Side-chain swaps in a minibinder against a SUEL-type lectin domain

The target is a SUEL-type lectin domain-containing protein from Lepisosteidae.

Target sequence: FCPAVTRESIACEGFSAQLSCAEEGFIDVQSANYGRTDRSTCSRGRPSDQVTNDQCYLPSTLSLMSQRCDGEPRCDIAATNHVFPDPCDGTYKYLNVTYSCAPS

Starting binder sequence: SEFFESLSDEDKKELRELISRMRDEIYRDGIEEAEDVSQLIYNAQEEVMDAADEFVKKQGGKYSDDYDDILQYAYSESKDILEEYEDLLQ

A model of the two together, with the target as the first chain:
Amino acid sequence: FCPAVTRESIACEGFSAQLSCAEEGFIDVQSANYGRTDRSTCSRGRPSDQVTNDQCYLPSTLSLMSQRCDGEPRCDIAATNHVFPDPCDGTYKYLNVTYSCAPS
Amino acid sequence: SEFFESLSDEDKKELRELISRMRDEIYRDGIEEAEDVSQLIYNAQEEVMDAADEFVKKQGGKYSDDYDDILQYAYSESKDILEEYEDLLQ
């Protein structure tokens, strides 16, 4: 009896997140947010007013990630406003995804 | 990139030097942190952001409105390394 191993992928706005289970199974997205929930993640070099809003949530992030990545051995998702609706203009955002690798 | 090609020869040289140092830092992190590949990929993103920030600061804020273009260029110059690290997730 082992709990499932949980993996985290973070992509700052403009970068891509890589999820990979490869030979360990298939992606099962557990949680995700495109936005900002703290002030230190993806904050290097950003003016403070771009990282101060730590209540930036996109509720549709989980369903979008699951739709794109669940059941795949690998998934590459751009953390951009082309992929996700922008939940907070003027805030420098990041995609934070937690997933596990499940047998098929 | 169109942004990079729009820079003066002096500014191109400065940005290339910053990117070379950025790439060295990303590689050094890979040697030291090979057992946590997800953290390695995230740390590389922070190194890219540092390079863009350093370029804007060294130019006295001349390119402060171009930060996202600079970031995108620096990111494009790190993609070969990031792909190599992504393969380690396998």
């Amino acid at each position: 009896f082992c709990p499932a191993v949980t993996r985290e992928s973070i992509a700052c706005e403009g970068f891509s997140a890589q999820l990979s289970c490869a030979e360990e199974g298939f992606i099962d997205v557990q949680s995700a947010n495109y936005g900002r929930t703290d002030r230190s993640t993806c904050s290097r070099g950003r003016p403070s007013d771009q990282v101060t809003n730590d209540q930036c949530y996109l509720p549709s992030t989980l369903s979008l990630m699951s739709q794109r990545c669940d059941g795949e051995p690998r998934c590459d998702i751009a953390a951009t406003n082309h992929v996700f609706p922008d939940p907070c203009d003027g805030t420098y955002k990041y995609l934070n995804v937690t997933y596990s690798c499940a047998p098929s | 990139s169109e942004f990079f090609e729009s820079l003066s020869d002096e500014d191109k040289k400065e940005l290339r030097e910053l990117i070379s140092r950025m790439r060295d830092e990303i590689y050094r992190d890979g040697i030291e942190e090979a057992e946590d590949v997800s953290q390695l990929i995230y740390n590389a993103q922070e190194e890219v952001m540092d390079a863009a920030d350093e370029f804007v600061k060294k130019q006295g804020g001349k390119y402060s409105d171009d930060y996202d273009d600079i970031l995108q260029y620096a990111y494009s110059e790190s993609k070969d390394i990031l792909e190599e690290y992504e393969d380690l997730l396998q």

All structures and effects on binding described here are computed predictions, and none is an experimental measurement.

1. The first variant carries V48E in helix 3 of the starting binder, which serves as the template. V48 rests against the target's F15. The modelled interface deteriorates sharply, and no reliable bound arrangement emerges. A carboxylate pressed against an aromatic ring probably gives up water without finding a polar partner.

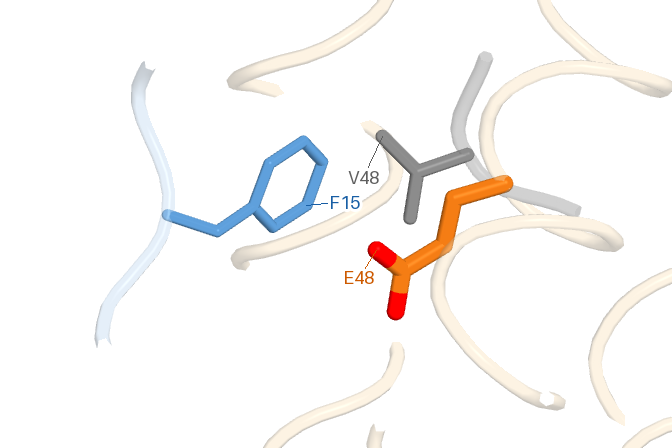
Binder swap V48E beside target F15, with the old side chain in gray, the new one in orange and target residues in blue. Dashes in these pictures mark polar contacts in a single prediction; the description keeps to bonds found in a majority of the models.

2. E46A shortens a helix 3 glutamate that lies against target R44, forms a salt bridge with it and hydrogen-bonds to the backbone of target C42. A large deterioration follows in the model, which cannot place the binder with confidence. Alanine offers neither charge nor reach, so the starting design may depend on this link to the target loop.

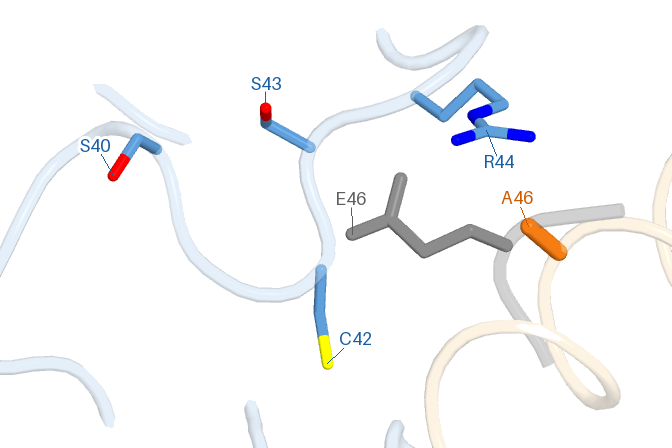
Binder swap E46A with target C42 and R44.

3. In helix 4, E86D trims a side chain that touches and hydrogen-bonds to target Q18. The modelled interface is essentially unchanged, and the template stays. D86 only grazes target Q18 and S20, while binder Q72 gains a hydrogen bond to the backbone of target G14. Either the original bond contributes little or the new one offsets its loss.

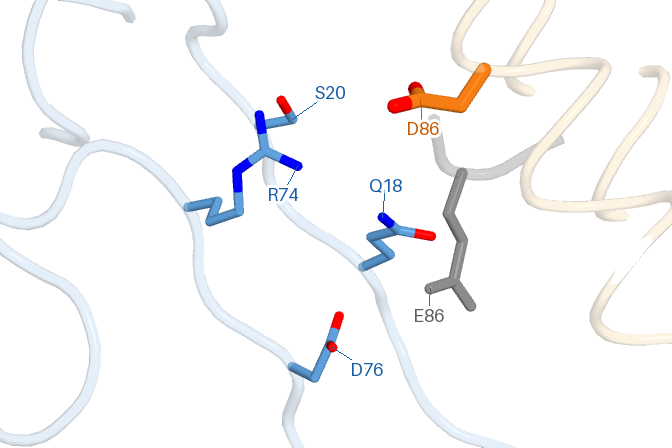
Binder swap E86D with target Q18, S20 and R74.

4. E46D keeps the negative charge of the residue that engages target R44 and the C42 backbone, but removes one methylene. The modelled interface deteriorates severely, leaving no dependable complex. Since aspartate fails as alanine does, this template seems to need the length of glutamate to position the charge.

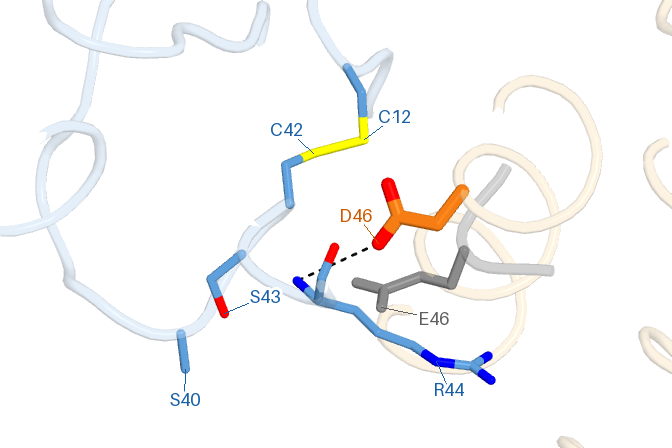
Binder swap E46D with target C42 and R44.

5. Y67P + Y75F + D87R alters helix 4 in three places. Y67 lies against target R46, Y75 lies against target F15, and D87 has no lasting contact. Together the swaps cause a steep deterioration of the modelled interface, and the binding mode becomes uncertain. Proline could disrupt the helix, but its effect cannot be separated from the others.

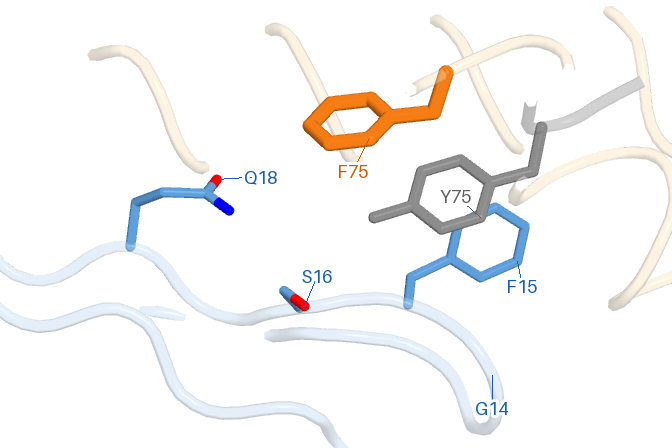
Binder swap Y75F with target F15 and S16.

6. Y67F removes just the hydroxyl from the ring that meets target R46. The modelled interface improves, and this variant becomes the template. F67 covers target G45 as well as R46, although binder E46 loses its bond to the target C42 backbone and binder M49 leaves target Y92. A less polar ring may settle more easily against the exposed backbone of glycine and the aliphatic stem of arginine.

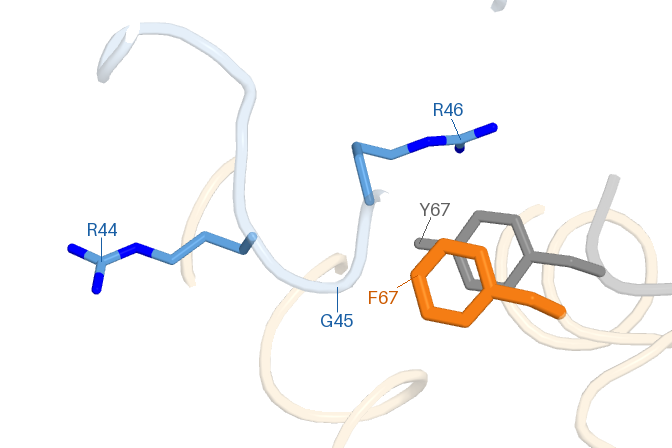
Binder swap Y67F with target G45 and R46.

7. L71R puts a long, charged side chain in place of a helix 4 leucine that touches target F15. The result is an improvement in the modelled interface, and R71 joins F67 in the template. The arginine still lies on F15, despite approaching the like charge of target R46. Binder E46 recovers its bond to the target C42 backbone, and binder M49 gains contact with target F15 and Y92. Arginine can pack against a ring while keeping its tip hydrated, which may help its neighbours settle.

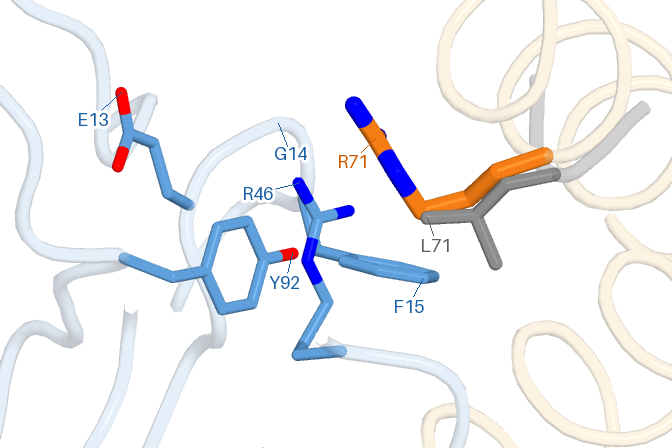
Binder swap L71R with target F15, R46 and Y92.

8. Y42F takes the hydroxyl from a helix 3 tyrosine that contacts target I10 and T41 and hydrogen-bonds to the target C42 backbone. The modelled interface deteriorates, so the swap is set aside. F42 touches all three residues but cannot make the bond, and binder Q45 loses both its bond to the target I10 backbone and its packing on target C12. In this template, the hydroxyl may help hold helix 3 in register.

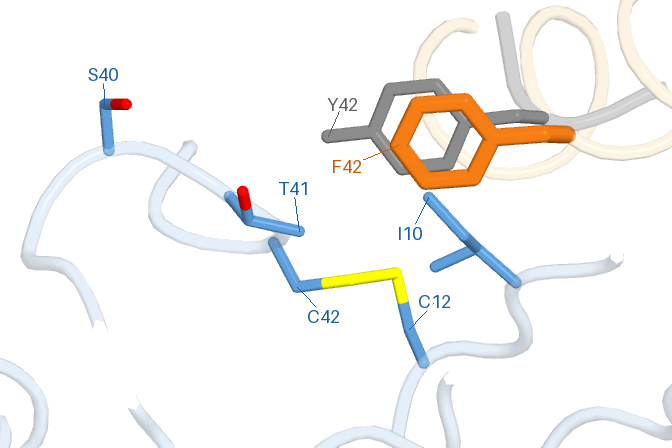
Binder swap Y42F with target I10, T41 and C42.

9. Y42F + D50L + F67V combines that hydroxyl removal with swaps at binder D50, which forms a salt bridge with target R44, and binder F67, which covers target G45 and R46. Here the modelled interface deteriorates drastically, with no credible docking. All three swaps plausibly weaken the hold on the same target loop, though the shares of D50L and F67V are unknown.

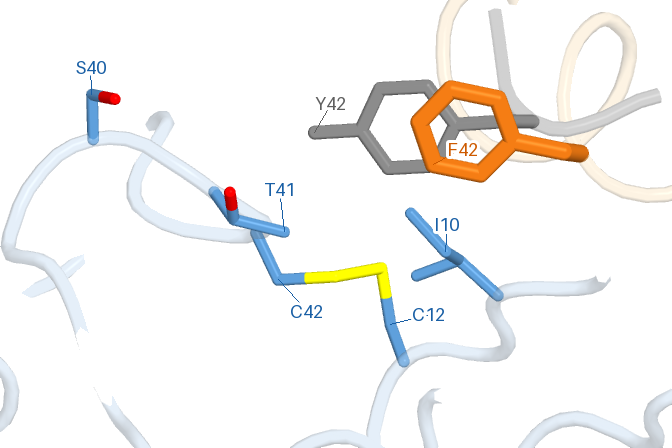
Binder swap Y42F with target I10, T41 and C42.

10. In I41L + E47I + Q90L, binder I41 and E47 of helix 3 only brush target Q18 and R44, respectively, while the terminal Q90 touches and hydrogen-bonds to target R74. The modelled interface holds roughly level, and the template is retained. L41 still skims Q18, I47 makes no persistent contact, and L90 moves to target A22. Binder Q45 adds contact with target A11. These positions seem tolerant, although opposing effects could cancel.

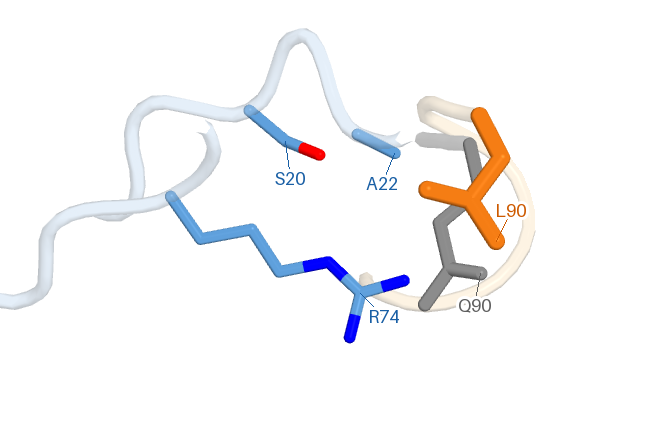
Binder swap Q90L with target S20, A22 and R74.

11. I41N + Y42F + V48I lies entirely within helix 3. I41 grazes target Q18, Y42 contacts target I10, T41 and the C42 backbone, and V48 meets target F15. The modelled interface improves, and all three swaps enter the template. N41 hydrogen-bonds to the target S16 backbone and packs against Q18, F42 keeps only I10, and I48 stays on F15. Binder D36 gains a salt bridge with target R7, and binder V37 reaches target S20. Meanwhile, binder E46 loses its C42 bond and R44 packing, and binder Q45 no longer packs on target C12. The grip appears to shift from the loop toward the strands. Because Y42F alone is unfavorable, its companions probably compensate for it or change its setting, but neither can be credited individually.

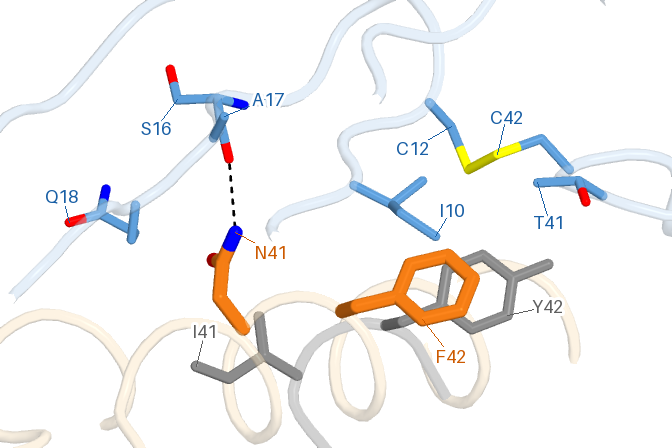
Binder swaps Y42F and I41N with target I10, S16, Q18 and C42.

12. S38N enlarges a helix 3 serine that touches target S9 and hydrogen-bonds to target Y99 and the target Q18 backbone. This time the modelled interface deteriorates. N38 makes neither bond and touches target E8 instead, while binder D36 and V37 lose target R7 and S20. The site probably suits a small hydroxyl side chain, with the larger amide displacing this end of the helix.

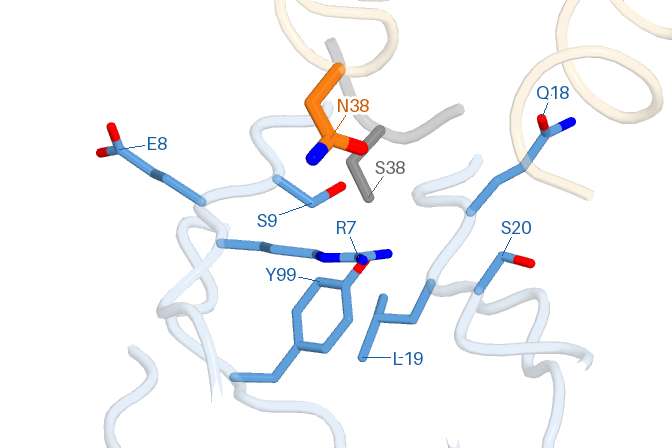
Binder swap S38N with target E8, S9, Q18 and Y99.

13. Q45L replaces a helix 3 glutamine that hydrogen-bonds to the backbone of target I10 and C12 and lies against target A11 and F15. The deterioration in the modelled interface is large, and no convincing complex is found. Leucine is similar in size but has no amide, so it would likely cover the strand's polar backbone groups without satisfying them.

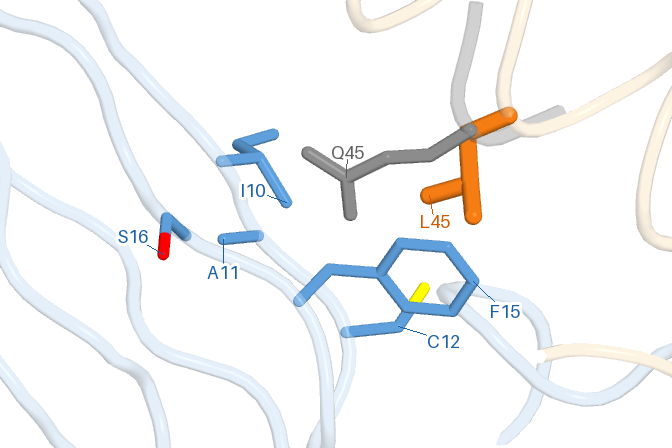
Binder swap Q45L with target I10, A11, C12 and F15.

14. S38D + R71F + Y75F changes the serine bonded to target Q18 and Y99 and two helix 4 residues on target F15, of which Y75 also bonds to the target S16 backbone. The modelled interface deteriorates greatly. D38 touches target E8 and forms a salt bridge with target R7, while binder D36 loses R7 and binder V37 loses target S20. Both phenylalanines touch F15, and binder F42 and M49 gain target T41 and C12, respectively. The added packing apparently cannot replace the hydrogen bonds of S38 and Y75, though no single swap is isolated here.

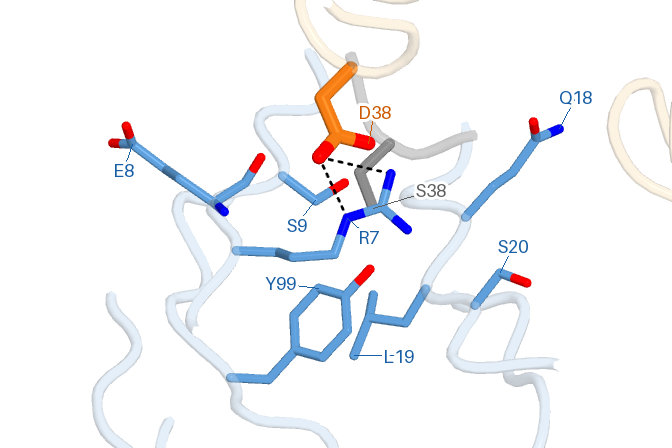
Binder swap S38D with target R7, E8, Q18 and Y99.

15. R71F alone replaces the arginine that lies on target F15 near target R46. Again the modelled interface deteriorates heavily, so this swap could suffice to explain the preceding variant. F71 keeps contact with F15, but binder M49 loses that ring and picks up target C42. Binder Y75 loses its bond to the target S16 backbone, and binder D36 its salt bridge with target R7. A rigid ring may crowd the residues around F15, and removing the like charge brings no net benefit.

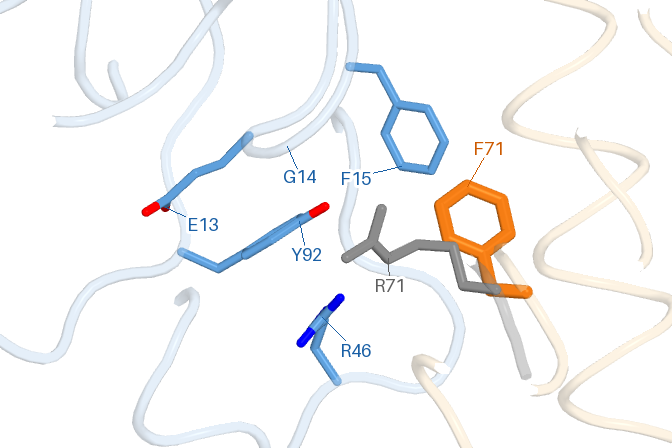
Binder swap R71F with target F15, R46 and Y92.

16. F42M + M49L + Y75W changes three nonpolar contacts. Binder F42 touches target I10, M49 spans target F15, R44 and Y92, and Y75 meets F15 while bonding to the target S16 backbone. The combination makes the modelled interface deteriorate. M42 adds target S9, but L49 misses Y92 and W75 keeps only F15. Binder V37 and Y85 also lose target S20 and Q18. Leucine's shorter reach and the missing tyrosine hydroxyl are both plausible causes.

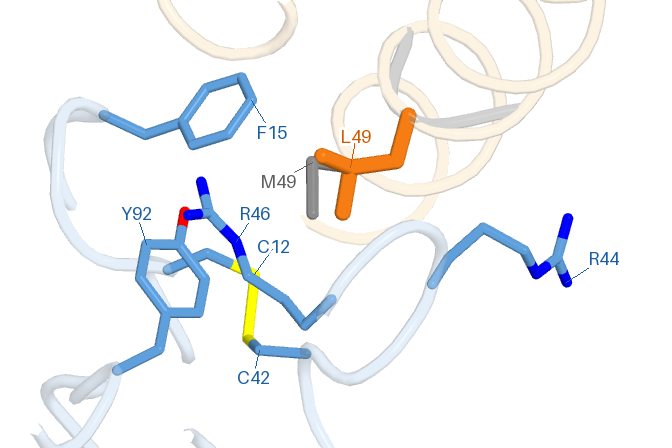
Binder swap M49L with target F15, R44 and Y92.

17. S38A + F42M + M49F alters the helix 3 residues that bond to target Q18 and Y99, touch target I10, and span target F15, R44 and Y92, respectively. The modelled interface deteriorates profoundly, and the binder has no trustworthy placement. Alanine cannot make the serine's bonds, and phenylalanine may fit poorly where methionine bends, but the effects are not separable.

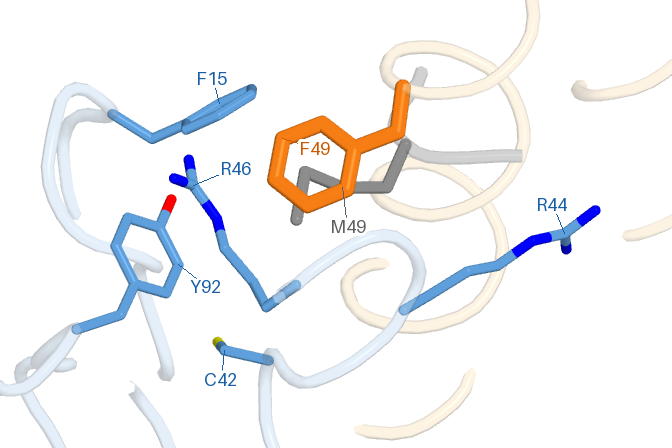
Binder swap M49F with target F15, R44 and Y92.

The best design is variant 11, which carries I41N + Y42F + V48I + F67 and R71 from the earlier swaps Y67F and L71R. Its interface is predicted with confidence and is greatly improved over the start.

Final binder sequence: SEFFESLSDEDKKELRELISRMRDEIYRDGIEEAEDVSQLNFNAQEEIMDAADEFVKKQGGKYSDDFDDIRQYAYSESKDILEEYEDLLQ

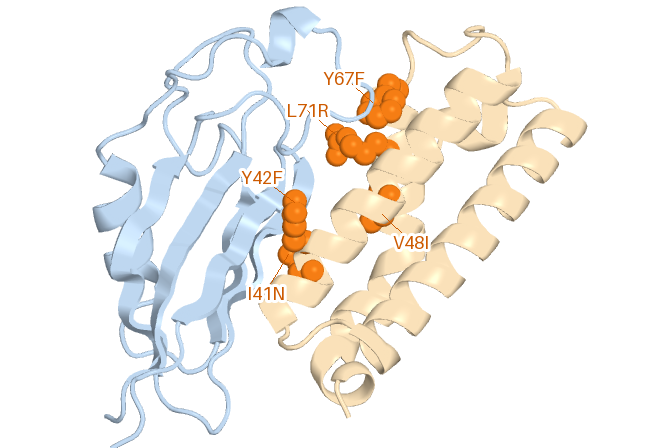
The final complex, with the target in pale blue, the binder in pale orange and side chains that differ from the start as orange spheres.

The predictions favor a binder that surrounds target F15 with well-fitted side chains: a branched hydrophobic residue at binder position 48, methionine at 49, arginine at 71 and tyrosine at 75. Charge at 48 and phenylalanine at 71 are strongly disfavored, while the preferences at 49 and 75 rest only on combined swaps.

Along the target's strands, the predictions favor precisely placed polar groups. Binder Q45 bonds to the backbone of target I10 and C12, and the small binder S38 to target Q18 and Y99, so leucine at 45 and bulk at 38 are best avoided. Binder N41 adds a bond to target S16. Position 42 suits an aromatic ring on target I10, with tyrosine preferred before N41 and I48 are introduced and phenylalanine accepted alongside them.

The target's arginines are met by acids, with binder D36, D50, D68 and E86 pairing with target R7, R44, R46 and R74, respectively, and phenylalanine is favored at binder position 67 over target G45 and R46. Shortening binder E46 is costly in the starting model, even though its contacts later recede. Binder positions 47, 86 and 90 appear more forgiving.